Q: What chemical problem does this site on Peptidase M15A pose for a binder?

A: It mixes greasy and charged surface. A target helix and nearby strands present methionine, valine and phenylalanine among arginines and exposed backbone groups. A binder has to cover the nonpolar parts while giving partners to any polar groups it takes away from water.

Q: Here is the target: MIQTKNFNPNTDKKLLCTCGHAECDKRSVNQETLDAIQRVRNDYGRPMNITSGGRCSNHPNEVHKSKPGDHQKCFAVDVAYKTTLERNKLMVLAGRHGATRVAFGKSFVHMAWTPTSDKSVPTWEY

And here is the starting minibinder, of 94 residues: MFKNVEKMFKENGMEIKGLRVIEDDKTKRLEATAKLPKKVTDSRSITRLLFKAIDNLKEDFFEKFPEVTFDSIDIKPSYDKKKKIIKVVIKTLN

Structure prediction before any mutation:
């Protein structure tokens, strides 16, 4: 995988699964998603605090799902925010750079580039 | 006034379901609701239309409330899958 200017899966541990399960494959975001979050970062103009990237099938947030989510498919990151301005910028920029699913926690934005042709939900709140 | 978002909805074949203004001493809020065309079924297209709606309603918001800054608003998009309806709410933070 080719690192970007600001994101390197070899040093940025949160781009990989961090669940610590003995069978964790430590999967990372894929190249398409890495490149997309770099485009978001360029326009955002400051560090993006990645709090979650790839997730293996044993990840606590994945084990109860009947089908793999965006993180398990390696198409997503969660990005922390502290202010409404940060949330709004991350939301708008994810959309402008082709995110297919964008969702909102109280302190993070979930952004995903999952290539799906189904009638999936583009946005939600946790 | 919903000039930008209404034009965007019409240009993309979306049926407008609601355009609401709420303005009082404490609240400045715009809401825009539209139904997706039947032929739009893939998530990439749905997301692109949703984010176009966000951008255009944001422009309408600041045209109506030029004293409000981007860091003092809350933008809330939503999607009803059964009805194929997108909704965007932009309001001031209290």
């Amino acid at each position: 995988m080719i690192q970007t200017k600001n994101f390197n899966p070899n040093t940025d541990k949160k781009l990989l699964c961090t669940c610590g399960h003995a069978e964790c494959d430590k999967r990372s975001v894929n190249q398409e998603t890495l490149d997309a979050i770099q485009r978001v970062r360029n326009d955002y103009g400051r560090p993006m605090n990645i709090t979650s990237g790839g997730r293996c099938s044993n990840h606590p947030n994945e084990v109860h799902k009947s089908k793999p989510g965006d993180h398990q498919k390696c198409f997503a990151v969660d990005v922390a925010y502290k202010t409404t301005l940060e949330r709004n910028k991350l939301m708008v920029l994810a959309g402008r750079h082709g995110a297919t699913r964008v969702a909102f926690g109280k302190s993070f934005v979930h952004m995903a580039w999952t290539p799906t042709s189904d009638k999936s939900v583009p946005t939600w709140e946790y | 006034m919903f000039k930008n978002v209404e034009k965007m909805f019409k240009e993309n074949g979306m049926e407008i379901k609601g355009l609401r203004v709420i303005e009082d001493d404490k609240t400045k809020r715009l809401e825009a609701t539209a139904k997706l065309p039947k032929k739009v079924t893939d998530s990439r297209s749905i997301t692109r239309l949703l984010f176009k709606a966000i951008d255009n309603l944001k422009e309408d918001f600041f045209e109506k409330f030029p004293e409000v800054t981007f860091d003092s608003i809350d933008i809330k998009p939503s999607y009803d899958k059964k009805k194929k309806i997108i909704k965007v709410v932009i309001k001031t933070l209290n």

How do they meet?

A: All structures and binding outcomes here come from computation, not experiment. The binder's second helix places T47 against target T100, L50 against target P122 and T123, and F51 against target M91, G95 and V102. Its third strand makes backbone hydrogen bonds to target R87 and N88. Each mutant is compared with the working design, meaning the best so far.

Q: What happens with T47N and D71L together?

A: The mutant is predicted to bind far worse. In the working design, binder T47 rests against target T100 and hydrogen-bonds to its backbone, while binder D71, in a loop, touches target L85. The mutant cannot be placed reliably on the target, so its contacts are unknown and neither swap can be singled out.

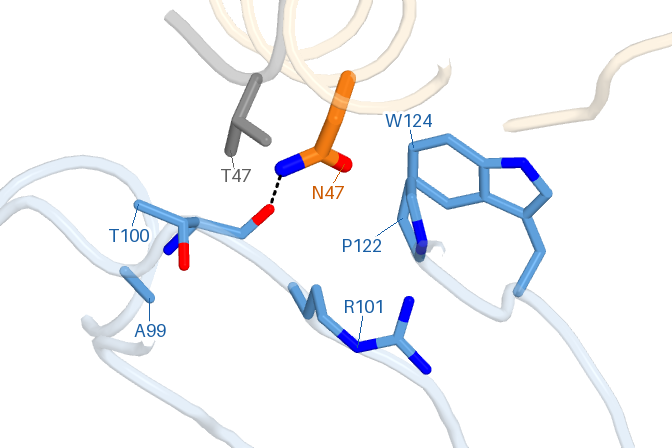
Binder swap T47N, with the old side chain in gray, the new in orange, and target A99, T100, R101, P122 and W124 in blue. These views use one predicted model apiece and draw its polar contacts as dashes; some don't hold up in repeat predictions, and the text doesn't count them.

Q: And L50Y, in the second helix?

A: It is strongly disfavored by the calculation. The leucine lies against target P122 and T123. Tyrosine keeps the first contact and hydrogen-bonds to T123, but binder F51 loses target M91. The larger ring may disturb nearby packing more than a hydrogen bond can repay.

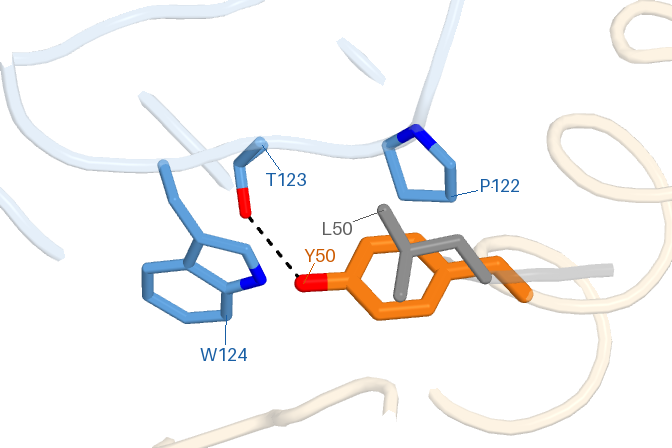
Binder swap L50Y beside target P122, T123 and W124.

Q: What does K76L do in the third strand?

A: It is predicted to diminish binding. The lysine sits near the like charge of target R87, whereas leucine touches target Y126 and makes a backbone hydrogen bond to it. Contacts with target W124 appear too, but binder L50 loses target T123 and binder K81 loses target K119. Those losses may outweigh the gains.

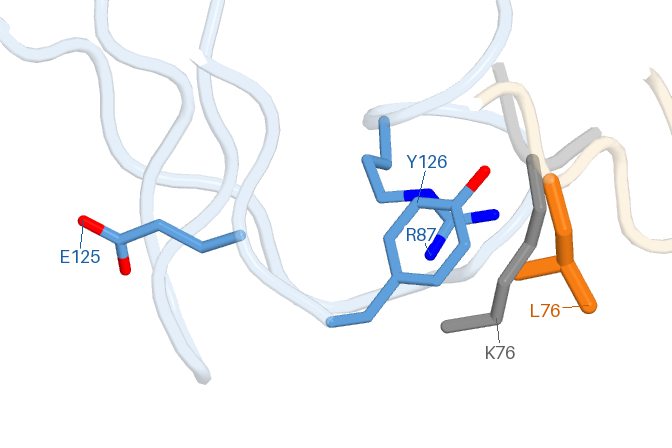
Binder swap K76L with target R87, E125 and Y126.

Q: How about K84R, in the binder's fourth strand?

A: This mutant is predicted to bind better, and it becomes the working design. Both side chains are positive and neither makes steady contact with the target, so the contacts do not explain the gain.

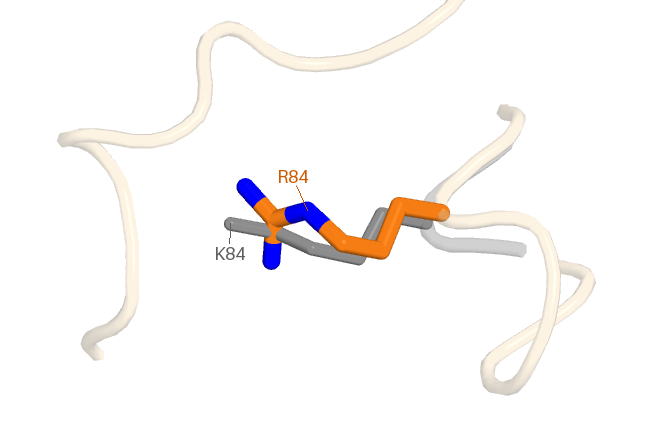
Binder swap K84R, with no target residue near enough to draw.

Q: What comes of pairing F51M with I73T?

A: Predicted binding is greatly reduced. Binder F51 normally covers target M91, G95 and V102, and the backbone of binder I73 hydrogen-bonds to target N88. No dependable arrangement emerges for the mutant. Giving up a flat ring and making a strand position more polar could each contribute.

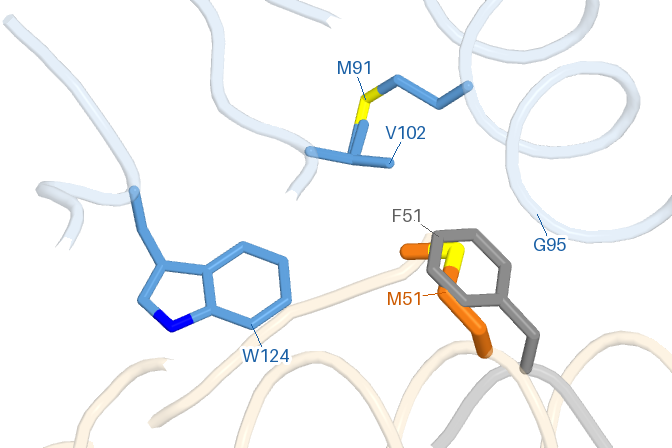
Binder swap F51M among target M91, G95, V102 and W124.

Q: And the loop swap F70E?

A: It is predicted to be tolerated, with about the same binding, and the working design stays. Phenylalanine touches target L85, N88 and K89, while glutamate only grazes L85. The ring's contacts therefore seem dispensable.

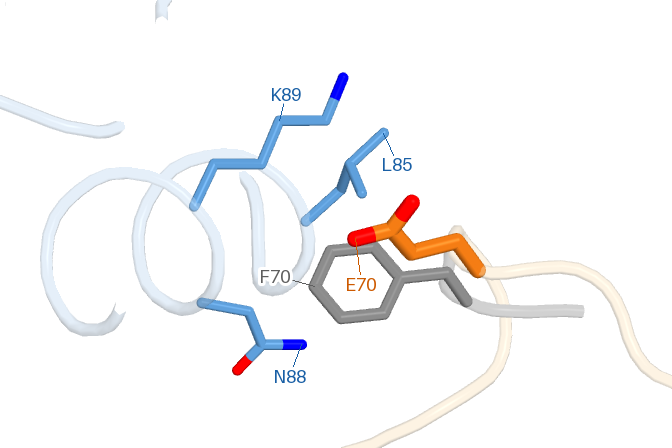
Binder swap F70E near target L85, N88 and K89.

Q: How does P77V fare in the third strand?

A: It is predicted to bind worse. Proline fits against target M91 and F104, but valine keeps only F104, although binder T41 gains contact with target D118. Proline's compact ring probably suits this nonpolar patch better.

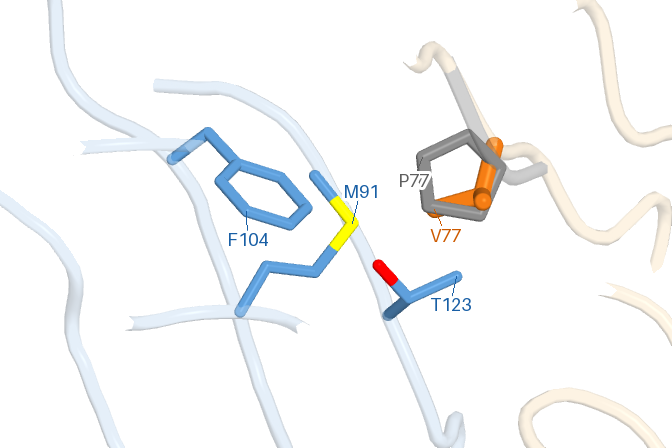
Binder swap P77V with target M91, F104 and T123.

Q: What about F51L with D74Y?

A: The pair is predicted to be very damaging. Leucine keeps target G95 and gains V92, but loses M91 and V102. Tyrosine lies against target R87 and hydrogen-bonds to it and to target E125, replacing the aspartate's salt bridge with R87. Either the altered nonpolar fit or the missing charge pair could be responsible.

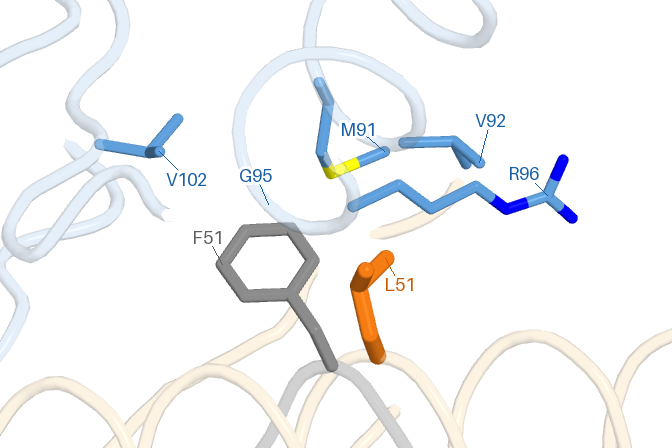
Binder swap F51L among target M91, V92, G95, R96 and V102.

Q: What does D55Q do in the second helix?

A: It is predicted to diminish binding sharply. Aspartate forms a salt bridge with target R96, whereas neutral glutamine finds no lasting partner. The working design's salt bridge from binder K76 to target E125 also goes. This suggests that negative charge matters at binder position 55.

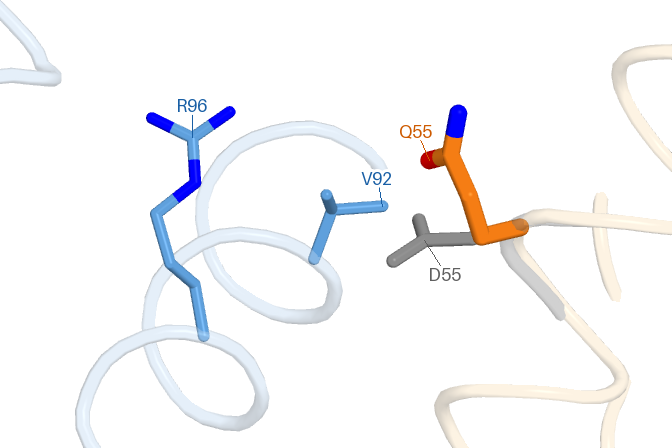
Binder swap D55Q beside target V92 and R96.

Q: And D71R together with K76I?

A: That mutant is disfavored by the calculation. Arginine touches target L85 just as aspartate does. Isoleucine removes the like charge near target R87, but trades the salt bridge with target E125 for a faint touch. The lost bridge is a plausible cause, though the swaps are not separated.

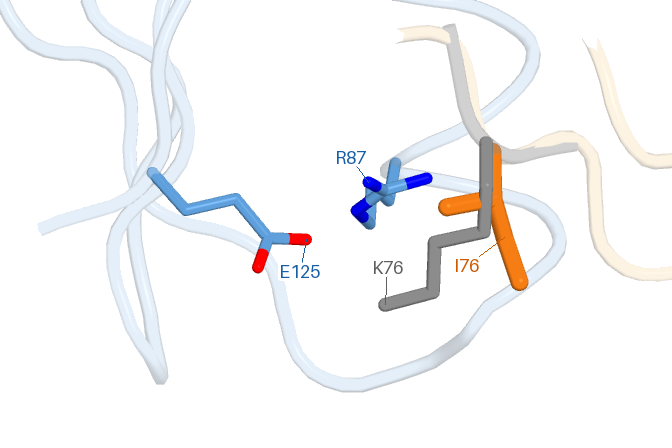
Binder swap K76I with target R87 and E125.

Q: What does K76L do now that K84R is present?

A: It is again predicted to bind worse. Leucine only brushes target R87 and cannot pair with target E125. Binder Y79 and K81 gain target V121, while K81 stops resting against target K119. Lysine seems worth keeping at binder position 76 despite its positive neighbor.

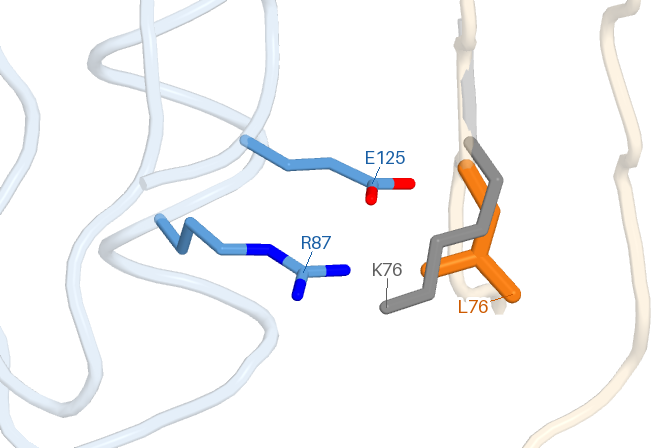
Binder swap K76L near target R87 and E125.

Q: How about L50F?

A: Predicted binding is reduced. Phenylalanine keeps target T123 but loses P122, while binder Y79 gains target V121. With both aromatic replacements disfavored, this spot appears to suit leucine's smaller, branched shape.

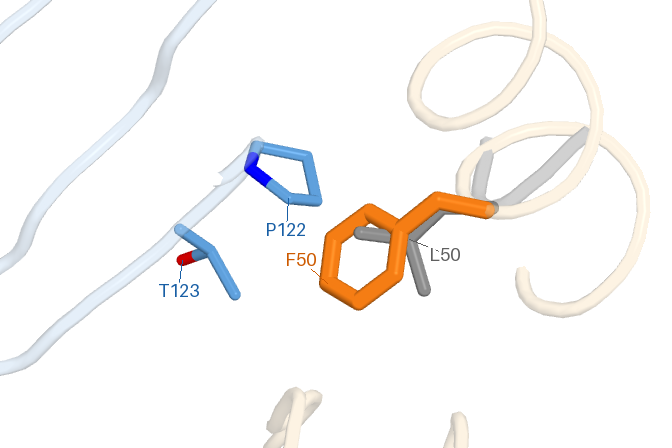
Binder swap L50F beside target P122 and T123.

Q: What follows from K58E, in the second helix?

A: It is predicted to be damaging. Lysine sits near positive target R96, so reversing the charge looks attractive, yet glutamate makes no steady target contact. The bridge from binder K76 to target E125 is also lost, which may account for the decline.

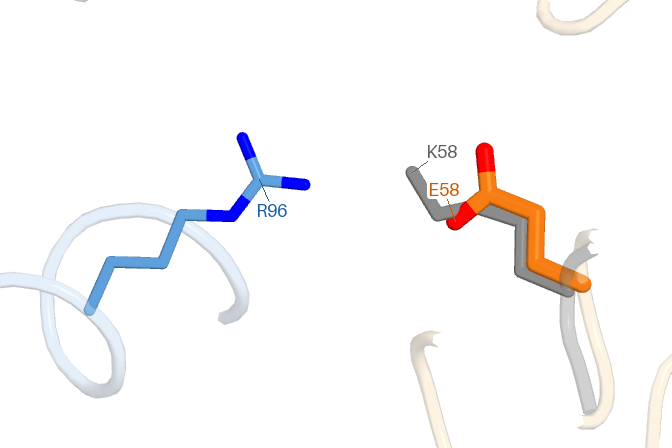
Binder swap K58E with target R96.

Q: And L30K, in the second strand?

A: Predicted binding is essentially unchanged, and the swap is not kept. Neither side chain steadily engages the target, and a new contact between binder Y79 and target V121 brings no evident benefit.

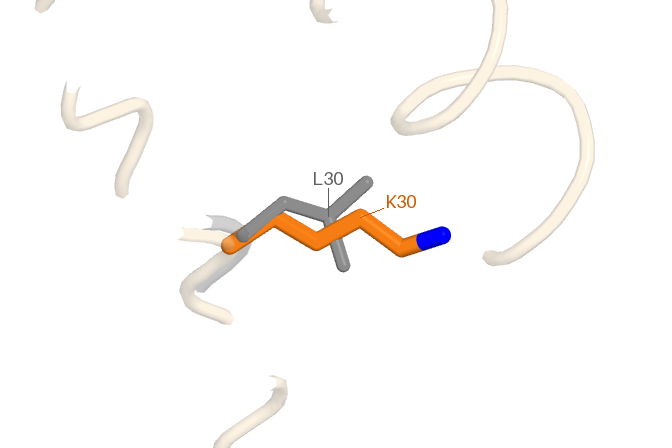
Binder swap L30K, with no target residue close enough to show.

Q: What happens when D55E is combined with F70E?

A: The pair is predicted to boost binding, and both swaps enter the working design. Binder E55 keeps the salt bridge with target R96 and, being a methylene longer, also reaches target V92. Binder E70 retains only target L85, and binder K58 no longer sits near R96. Since F70E alone makes little difference, D55E is the likelier source of the gain, though the two could cooperate.

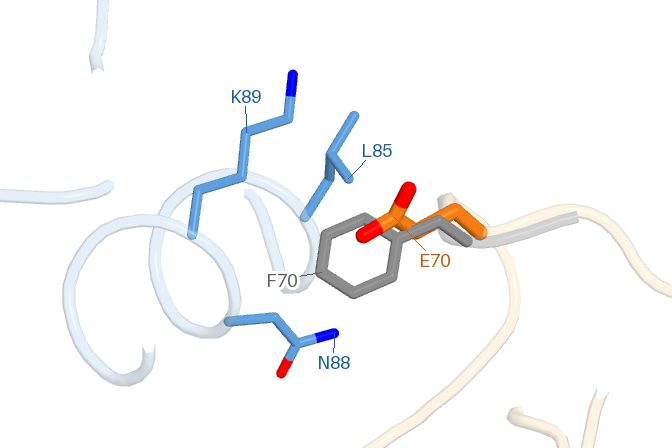
Binder swap F70E with target L85, N88 and K89.

Q: How does I54M fare in the second helix?

A: It is predicted to bind much worse. Isoleucine lightly touches target M91 and V92, and methionine brushes only V92. The third strand picks up contacts with target T84, R87 and N88, but binder I75 loses target M91 and binder P77 loses target F104. The isoleucine may help position that strand.

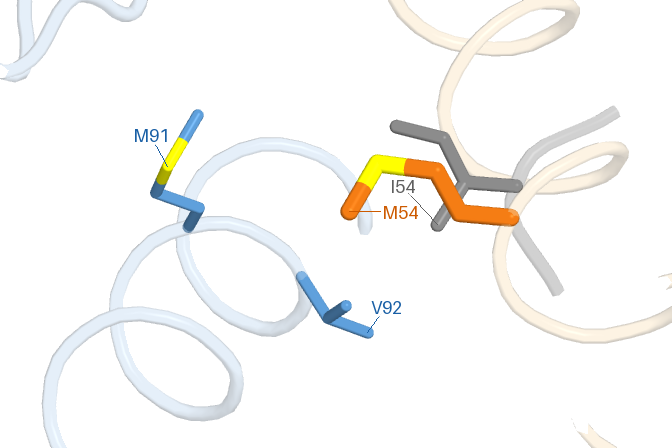
Binder swap I54M beside target M91 and V92.

Q: What about K58L?

A: It is predicted to be advantageous and joins the working design. The lysine has no steady target contact at this stage, while leucine just reaches target V92. A nonpolar side chain may suit the edge of this greasy patch better than either charge, though so light a contact is a thin explanation.

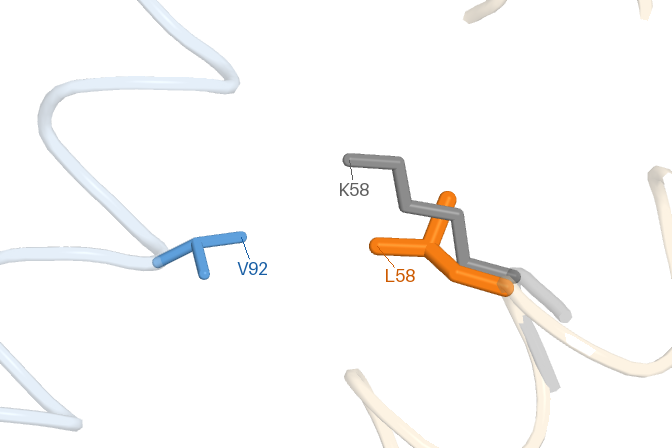
Binder swap K58L near target V92.

Q: And the loop swap D42E?

A: It is predicted to be tolerated, with no real change, and is not carried forward. Aspartate skims target D118 and glutamate skims target T116, so the charge is conserved and the contact stays marginal.

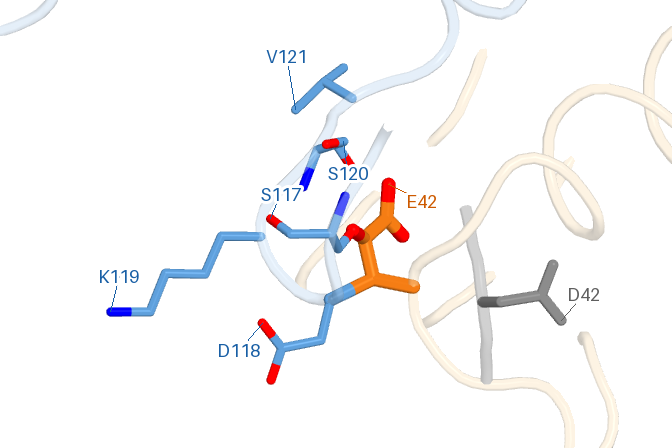
Binder swap D42E alongside the target loop from S117 to V121.

Q: What does I54F do?

A: It is heavily disfavored by the calculation. Phenylalanine presses against target N88 and V92, replacing isoleucine's light touch on M91 and V92, and binder S43 and R44 gain hydrogen bonds to the target backbone. However, binder D71 loses target L85, binder I73 its hydrogen bond to target N88, and binder I75 its contact with target M91. As with methionine, a different shape here seems to unsettle the third strand.

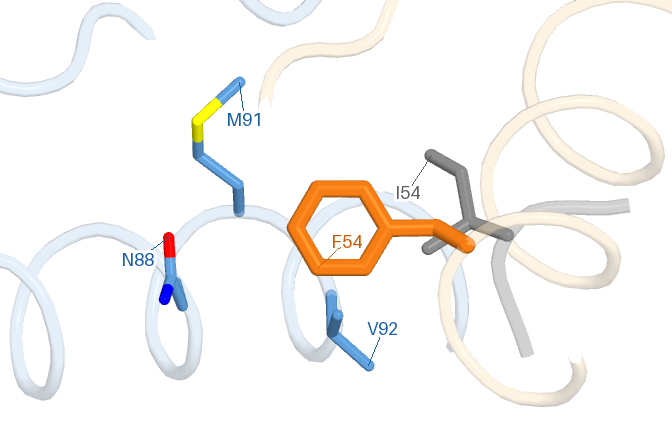
Binder swap I54F with target N88, M91 and V92.

Q: Which design comes out best overall?

A: The one carrying D55E, K58L, F70E and K84R. It is predicted to bind far better than the start, with a confidently modelled interface.

Its sequence is: MFKNVEKMFKENGMEIKGLRVIEDDKTKRLEATAKLPKKVTDSRSITRLLFKAIENLLEDFFEKFPEVTEDSIDIKPSYDKKKRIIKVVIKTLN

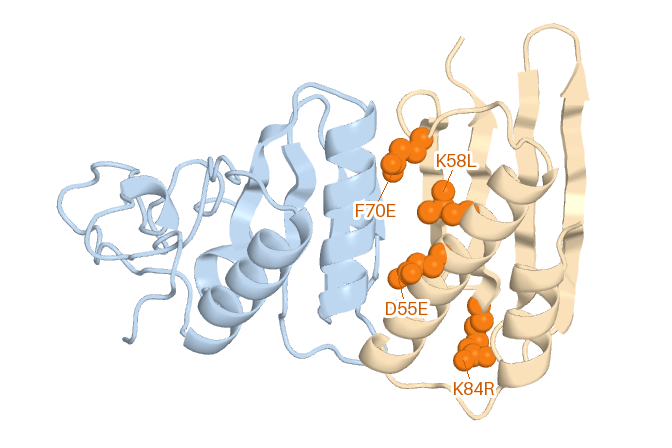
The whole final complex, with the target in pale blue, the binder in pale orange and side chains that differ from the start as orange spheres.

Q: So what does this target want from a binder?

A: The predictions favor a closely fitted nonpolar center: binder L50 against target P122 and T123, binder P77 against target M91 and F104, and isoleucine at binder position 54. They also favor retaining binder F51 over target M91, G95 and V102, and binder T47 at target T100, although those two change only in paired swaps. The best design keeps the backbone hydrogen bonds from binder I73 and I75 to target N88 and R87.

Around that center, they favor an acid at binder position 55 for target R96, probably best as glutamate, and leucine at binder position 58 near target V92. Binder K76 pairs with target E125, and binder D74 with target R87, though the latter's value is not isolated. Binder positions 30, 42 and 70 tolerate the swaps tried, and arginine is favored at binder position 84 for no visible reason.

The predictions disfavor aromatic rings at binder position 50, methionine or phenylalanine at 54, neutral glutamine at 55, glutamate at 58, a greasy residue at 76 and valine at 77. Here, new contacts tend not to pay when they cost the existing fit around target M91.